The target was a bacterial DUF2267 domain-containing protein, possibly a single domain of it, with this sequence: MRDELLEPVEATVSDNFKHRAMSHMERAFDDADDDGIPVDAVAHAALFAALTTLVECFGEESVARLVAELPEKISSGGYTLLRTLQ

The site ran along a helical face from T12 to D34, with K18, H19 and M22 near the middle and an acidic stretch at D30, D31, D33 and D34. It also took in a hydrophobic patch around L81, L82 and L85.

The starting design was a 92-residue minibinder: SEEEEKEEKERAHELHDELGERLIEEYRASGGDPEALREYIKKALRIIKREFPINSKAFKKLLRAFMRMVLFEFPDLKAKDLVKIVEEVLGE

This is the structural model for those sequences.
Amino acid sequence: MRDELLEPVEATVSDNFKHRAMSHMERAFDDADDDGIPVDAVAHAALFAALTTLVECFGEESVARLVAELPEKISSGGYTLLRTLQ
Amino acid sequence: SEEEEKEEKERAHELHDELGERLIEEYRASGGDPEALREYIKKALRIIKREFPINSKAFKKLLRAFMRMVLFEFPDLKAKDLVKIVEEVLGE
């Protein structure tokens, strides 16, 4: 039976959407770098755009709870990549 | 040349997309086995190391992009554990 093409779109599409979304964001960061835009400006813009979009999708209370997890994730190195790539 | 840099950057983007898709497919096919994920990450890193000079801008950007994609896609994987895998492969 070839029913995997008929599986709930959410189950298969959400895996593909995360990867594809990150791919688009990587290209956007590269394009801005090529235009000489400082990376911290791009990062701040991306964070602002992400937060406004998430609030629209899920509401202020839900997004505030999500964001409240970030201080610990940041301080525990959850977003720290290789220093040697600097 | 400017054209060569543009082609190298596009090749890096294409490789990033291919490696990410392959990693997700292989992990899913394994039934979500954490050791399979680590092995496929290592395979992808070895391809990146082979395809681009380690000191090139393209290598640095591709590696960072790949690491971000992995952590975003697989939130149960700790960043420190991914860093260890990367350091292991780059030291081969």

All structures and outcomes here came from computation rather than experiment. Binder helix 1 made mostly polar contacts, while helix 3 supplied salt bridges and hydrophobic side chains and shared the target's leucine patch with helix 4. Each variant was built on the best design so far, called the parent, and all mutations were in the binder.

H13Y + K61F came with a predicted loss of affinity. Tyrosine kept the histidine's contact with target R27 and its hydrogen bond to D30. Phenylalanine lay against target E26 and D30, giving up the lysine's salt bridges to D30 and D33. An aromatic ring may be a poor neighbour for those carboxylates, but neither mutation was tested alone.

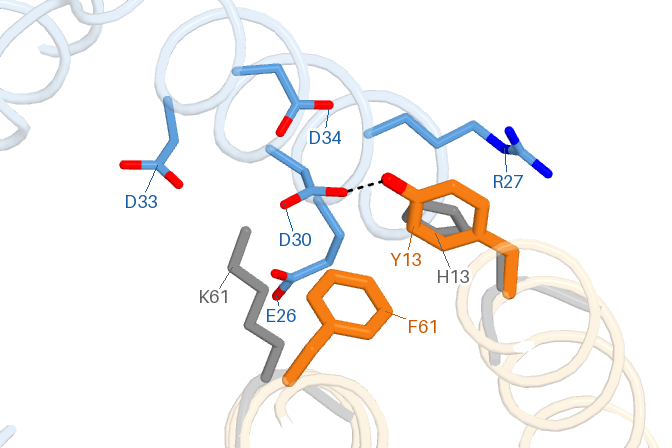
H13Y + K61F near target E26, R27, D30, D33 and D34, with old side chains gray, new ones orange and target residues blue. Each close-up shows one of several predicted models, with close polar atoms joined by dashes; the text follows the consensus of the predictions, so the two can differ.

E73D was predicted to underperform the parent. The glutamate had only grazed target D15, K18 and H19, whereas aspartate sat against H19 and hydrogen bonded to it. Binder M69 also reached that histidine, but binder D17 lost its backbone hydrogen bond there. Holding a carboxylate against this surface may have cost more in desolvation than it returned.

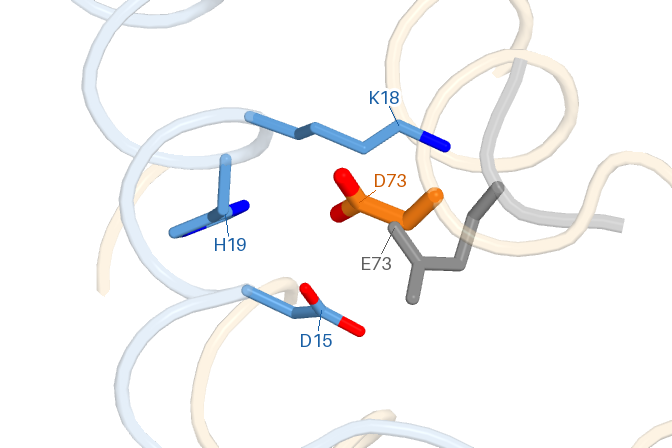
E73D beside target D15, K18 and H19.

The E10Y + D17L variant was expected to bind the target less well. Tyrosine hardly reached target R27, which had formed a salt bridge with the glutamate. Leucine touched target S23 but lacked the aspartate's hydrogen bonds to S23 and H19, and binder H13 came away from target D30. Together the mutations seem to have dismantled a useful polar network.

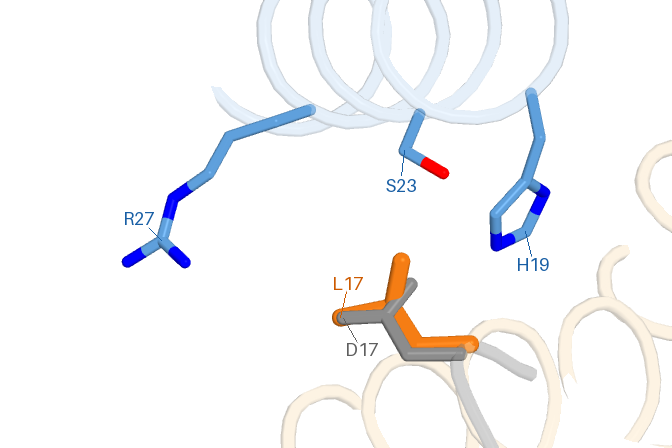
D17L with target H19, S23 and R27.

H13E + M67L decreased the binder's computed affinity. Leucine covered target L81 and L82 as methionine had. Glutamate, however, replaced a hydrogen bond to target D30 with a nearby like charge, and binder E10 lost its salt bridge to target R27. That made position 13 the likelier cause.

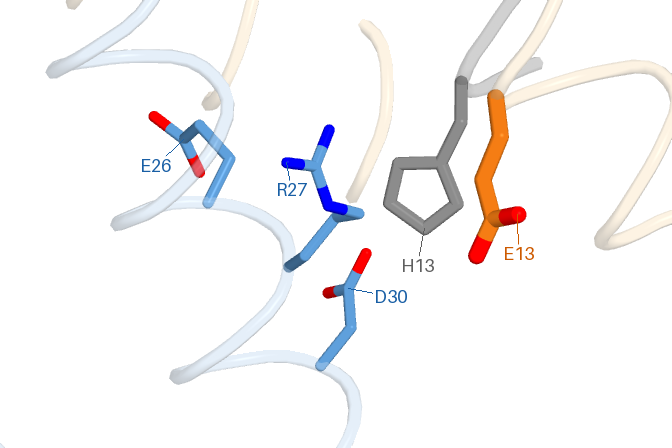
H13E among target E26, R27 and D30.

Next to the parent, R28F + K60I was modelled to bind about equally well. The original side chains had only brushed target D15 and L85, respectively, and neither replacement found a lasting contact. The added hydrophobic surface apparently had nothing to settle against, and the starting design remained the parent.

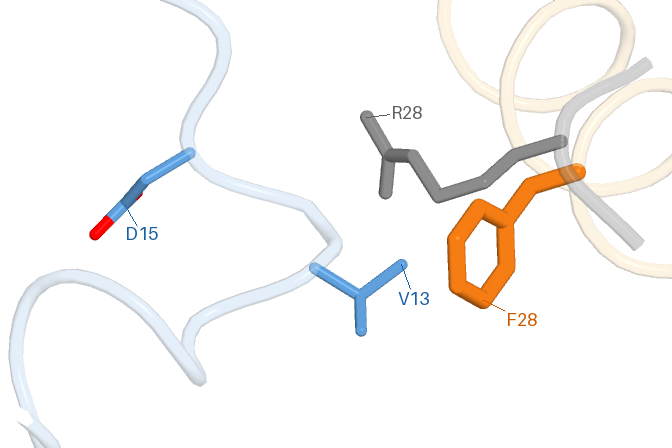
R28F near target V13 and D15.

E73L came with a predicted gain in affinity and became the parent. Where glutamate had made little contact, leucine nestled against target D15, K18 and H19. Binder D17 also gained a salt bridge to target R27, and binder M69 met target H19. Even polar residues offer methylene groups and ring faces for packing, which may explain why leucine suited a spot where aspartate had not.

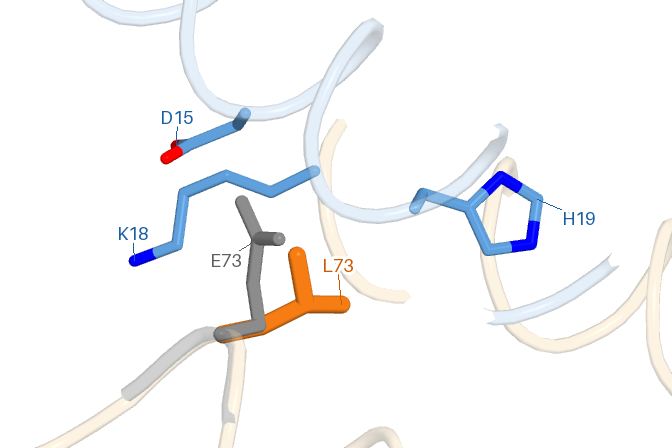
E73L beside target D15, K18 and H19.

M67I + F72K was predicted to fall short of this parent. Isoleucine kept target L82 but lost L81. Lysine stayed against target M22 while losing the phenylalanine's packing and backbone hydrogen bond with target K18, from which binder L73 also withdrew. New contacts from binder K9 and H16 apparently could not offset the thinner packing at both patches.

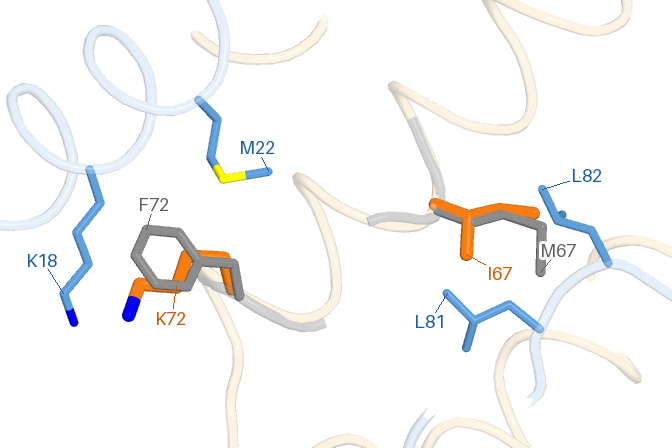
M67I + F72K with target K18, M22, L81 and L82.

The D17I + F72Y variant was expected to bind more weakly. Isoleucine preserved the backbone hydrogen bond with target H19, but not the aspartate's hydrogen bond to S23 or salt bridge to R27. Tyrosine still rested on target K18 and M22, though without the backbone hydrogen bond to K18. Either mutation could have been responsible.

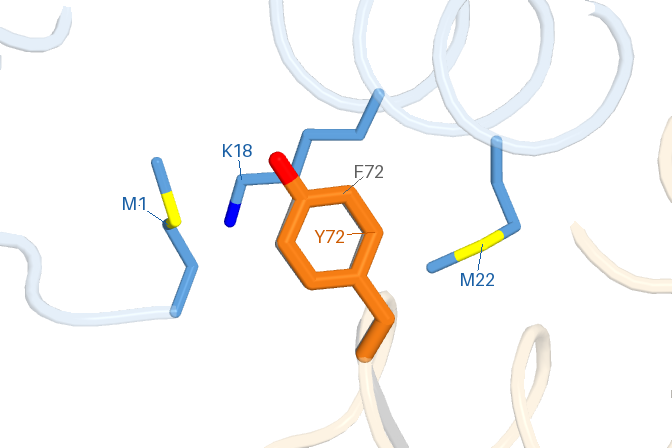
F72Y with target M1, K18 and M22.

K60V + K61S left the computed affinity essentially unchanged and was not kept. Valine loosened the contact with target L85, and serine gave up the salt bridge to target D33. Elsewhere, binder R64 gained contact with target L82, while binder D17 and M69 lost their links to target R27 and H19, respectively. Both lysines appeared dispensable.

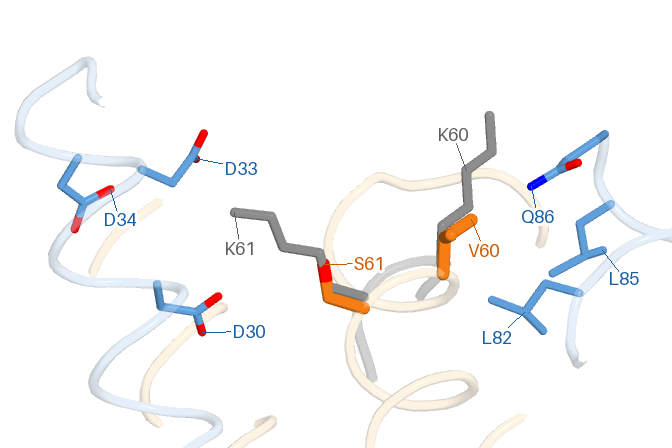
K60V + K61S with target D30, D33, D34, L82 and L85.

Compared with the parent, F72K + L73F was modelled to bind worse. Phenylalanine at 73 met target D15, K18 and H19, just as leucine had. Lysine at 72 touched target K18 and M22 but lost the backbone hydrogen bond, and the bridge from binder D17 to target R27 disappeared. Trading a ring for a positive charge beside target K18 was a plausible cause, though L73F may have contributed.

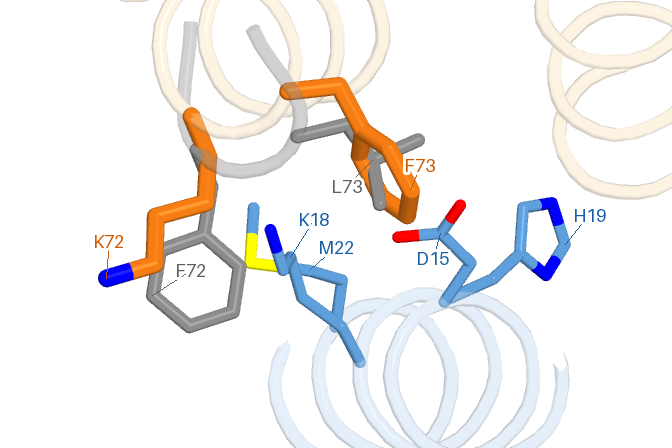
F72K + L73F beside target D15, K18, H19 and M22.

R28S + M69G brought a predicted rise in affinity, and both mutations were carried forward. Arginine had hydrogen bonded to target T12 and methionine had leaned on target H19, whereas serine only skimmed T12 and glycine scarcely reached M22. Binder K9 gained contact with target D30 and a salt bridge to D31. The contacts do not readily explain this result, although smaller side chains might have let the binder seat differently.

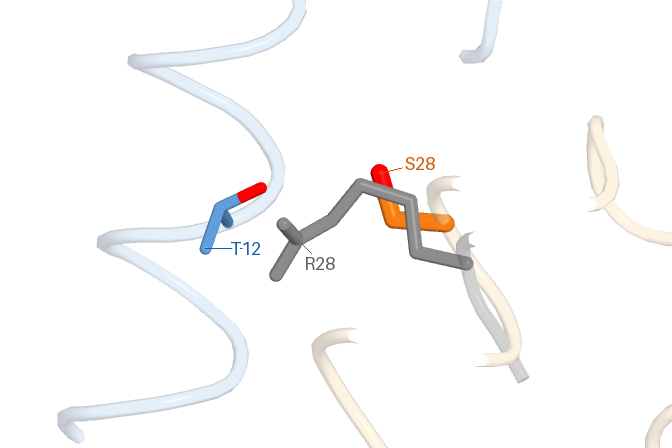
R28S next to target T12.

K61N was predicted to roughly match the parent, which stayed in place. Asparagine lost the salt bridges to target D30 and D33, keeping just a glancing contact with D30. This single mutation suggested that the lysine's bridges were worth little overall, as is common when water competes for charged groups.

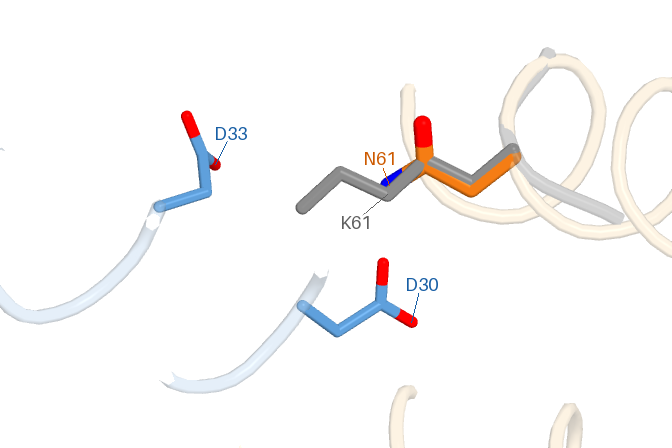
K61N near target D30 and D33.

The A65R + G69M variant was expected to bind less tightly. Arginine kept the alanine's contact with target E26 and added salt bridges to E26 and D30, while the restored methionine lay against target H19 and M22. However, binder K9 lost its hold on target D30 and D31, and binder V86 left target L82. Extra bulk may have bought local contacts at the expense of the overall fit.

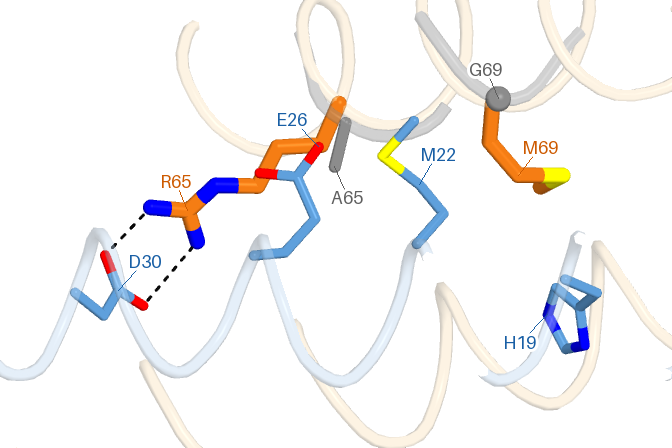
A65R + G69M with target H19, M22, E26 and D30.

H13E + L73Q lowered the computed affinity. Glutamate formed a salt bridge with target R27, but binder E10 lost its own, and the new charge again sat close to target D30. Glutamine exchanged the leucine's packing for hydrogen bonds to the backbone of target D15 and H19. Both charge repulsion and lost nonpolar contact could have played a part.

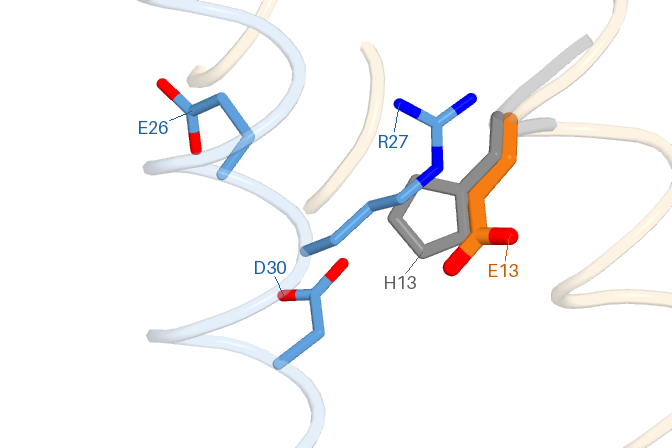
H13E with target E26, R27 and D30.

Beside the parent, K61D was modelled to bind about as well and was not adopted. Aspartate removed the salt bridges to target D30 and D33 and put a like charge near D30, while binder K9 and V86 lost contacts too. These changes do not explain the neutral outcome, but it agreed with the tolerance for serine and asparagine here.

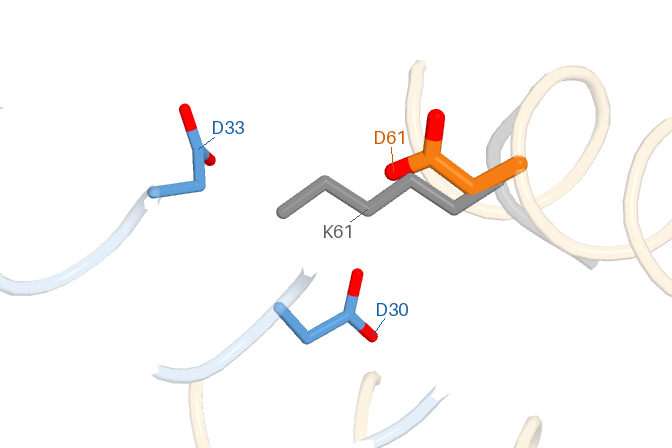
K61D near target D30 and D33.

K61R + L73I gave a predicted gain in affinity and was kept. Arginine retained the salt bridges to target D30 and D33, added D34, and lay along D30 with a hydrogen bond to its backbone. Isoleucine held target D15 and H19 and recovered K18, which leucine no longer reached in this parent. Binder K57 also bridged to target D34, while binder H13 lost its packing against target D30. The broad guanidinium group, the branched isoleucine or both may have helped.

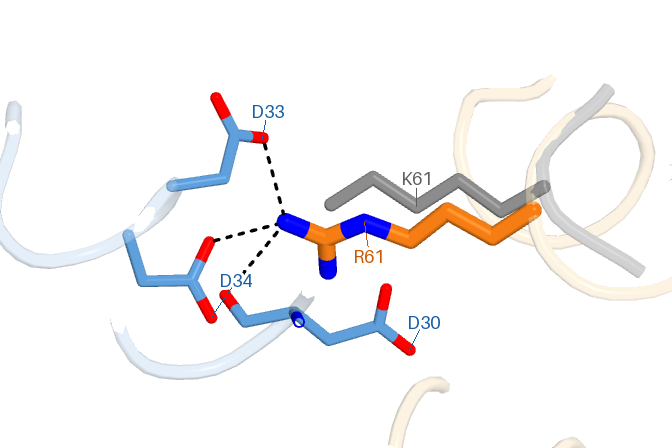
K61R with target D30, D33 and D34.

That variant was the best overall, carrying R28S + K61R + M69G + E73I relative to the starting design, and was predicted to bind far better than it. Its sequence was: SEEEEKEEKERAHELHDELGERLIEEYSASGGDPEALREYIKKALRIIKREFPINSKAFKRLLRAFMRGVLFIFPDLKAKDLVKIVEEVLGE

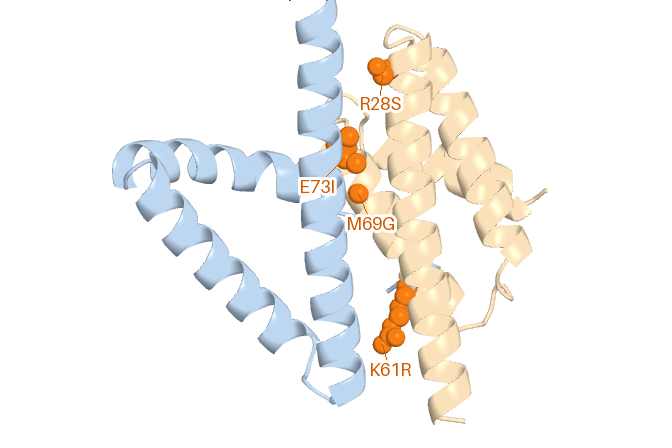
The whole final complex, with the target pale blue, the binder pale orange and side chains that differ from the start as orange spheres.

In this confidently modelled interface, the predictions favored nonpolar side chains over target D15, K18, H19 and M22: phenylalanine at binder position 72 and leucine or isoleucine at 73. E73L was the only gain traced to a single mutation. Binder L63, M67, V83 and V86 covered the target's leucine patch, though that region was little tested.

Along target S23, R27 and D30, the predictions favored keeping the binder's polar E10, H13 and D17. Small residues at binder positions 28 and 69 were favored as a pair. Position 61 tolerated several polar side chains, and arginine there, facing the acidic stretch, was part of an improvement.

The changes to avoid, going by the predictions and mostly on evidence from paired mutations, were glutamate at binder position 13, hydrophobic residues at 17, lysine at 72, aspartate or glutamine at 73, and added bulk at 65 and 69 together. Extra salt bridges alone were no reliable sign of better predicted binding.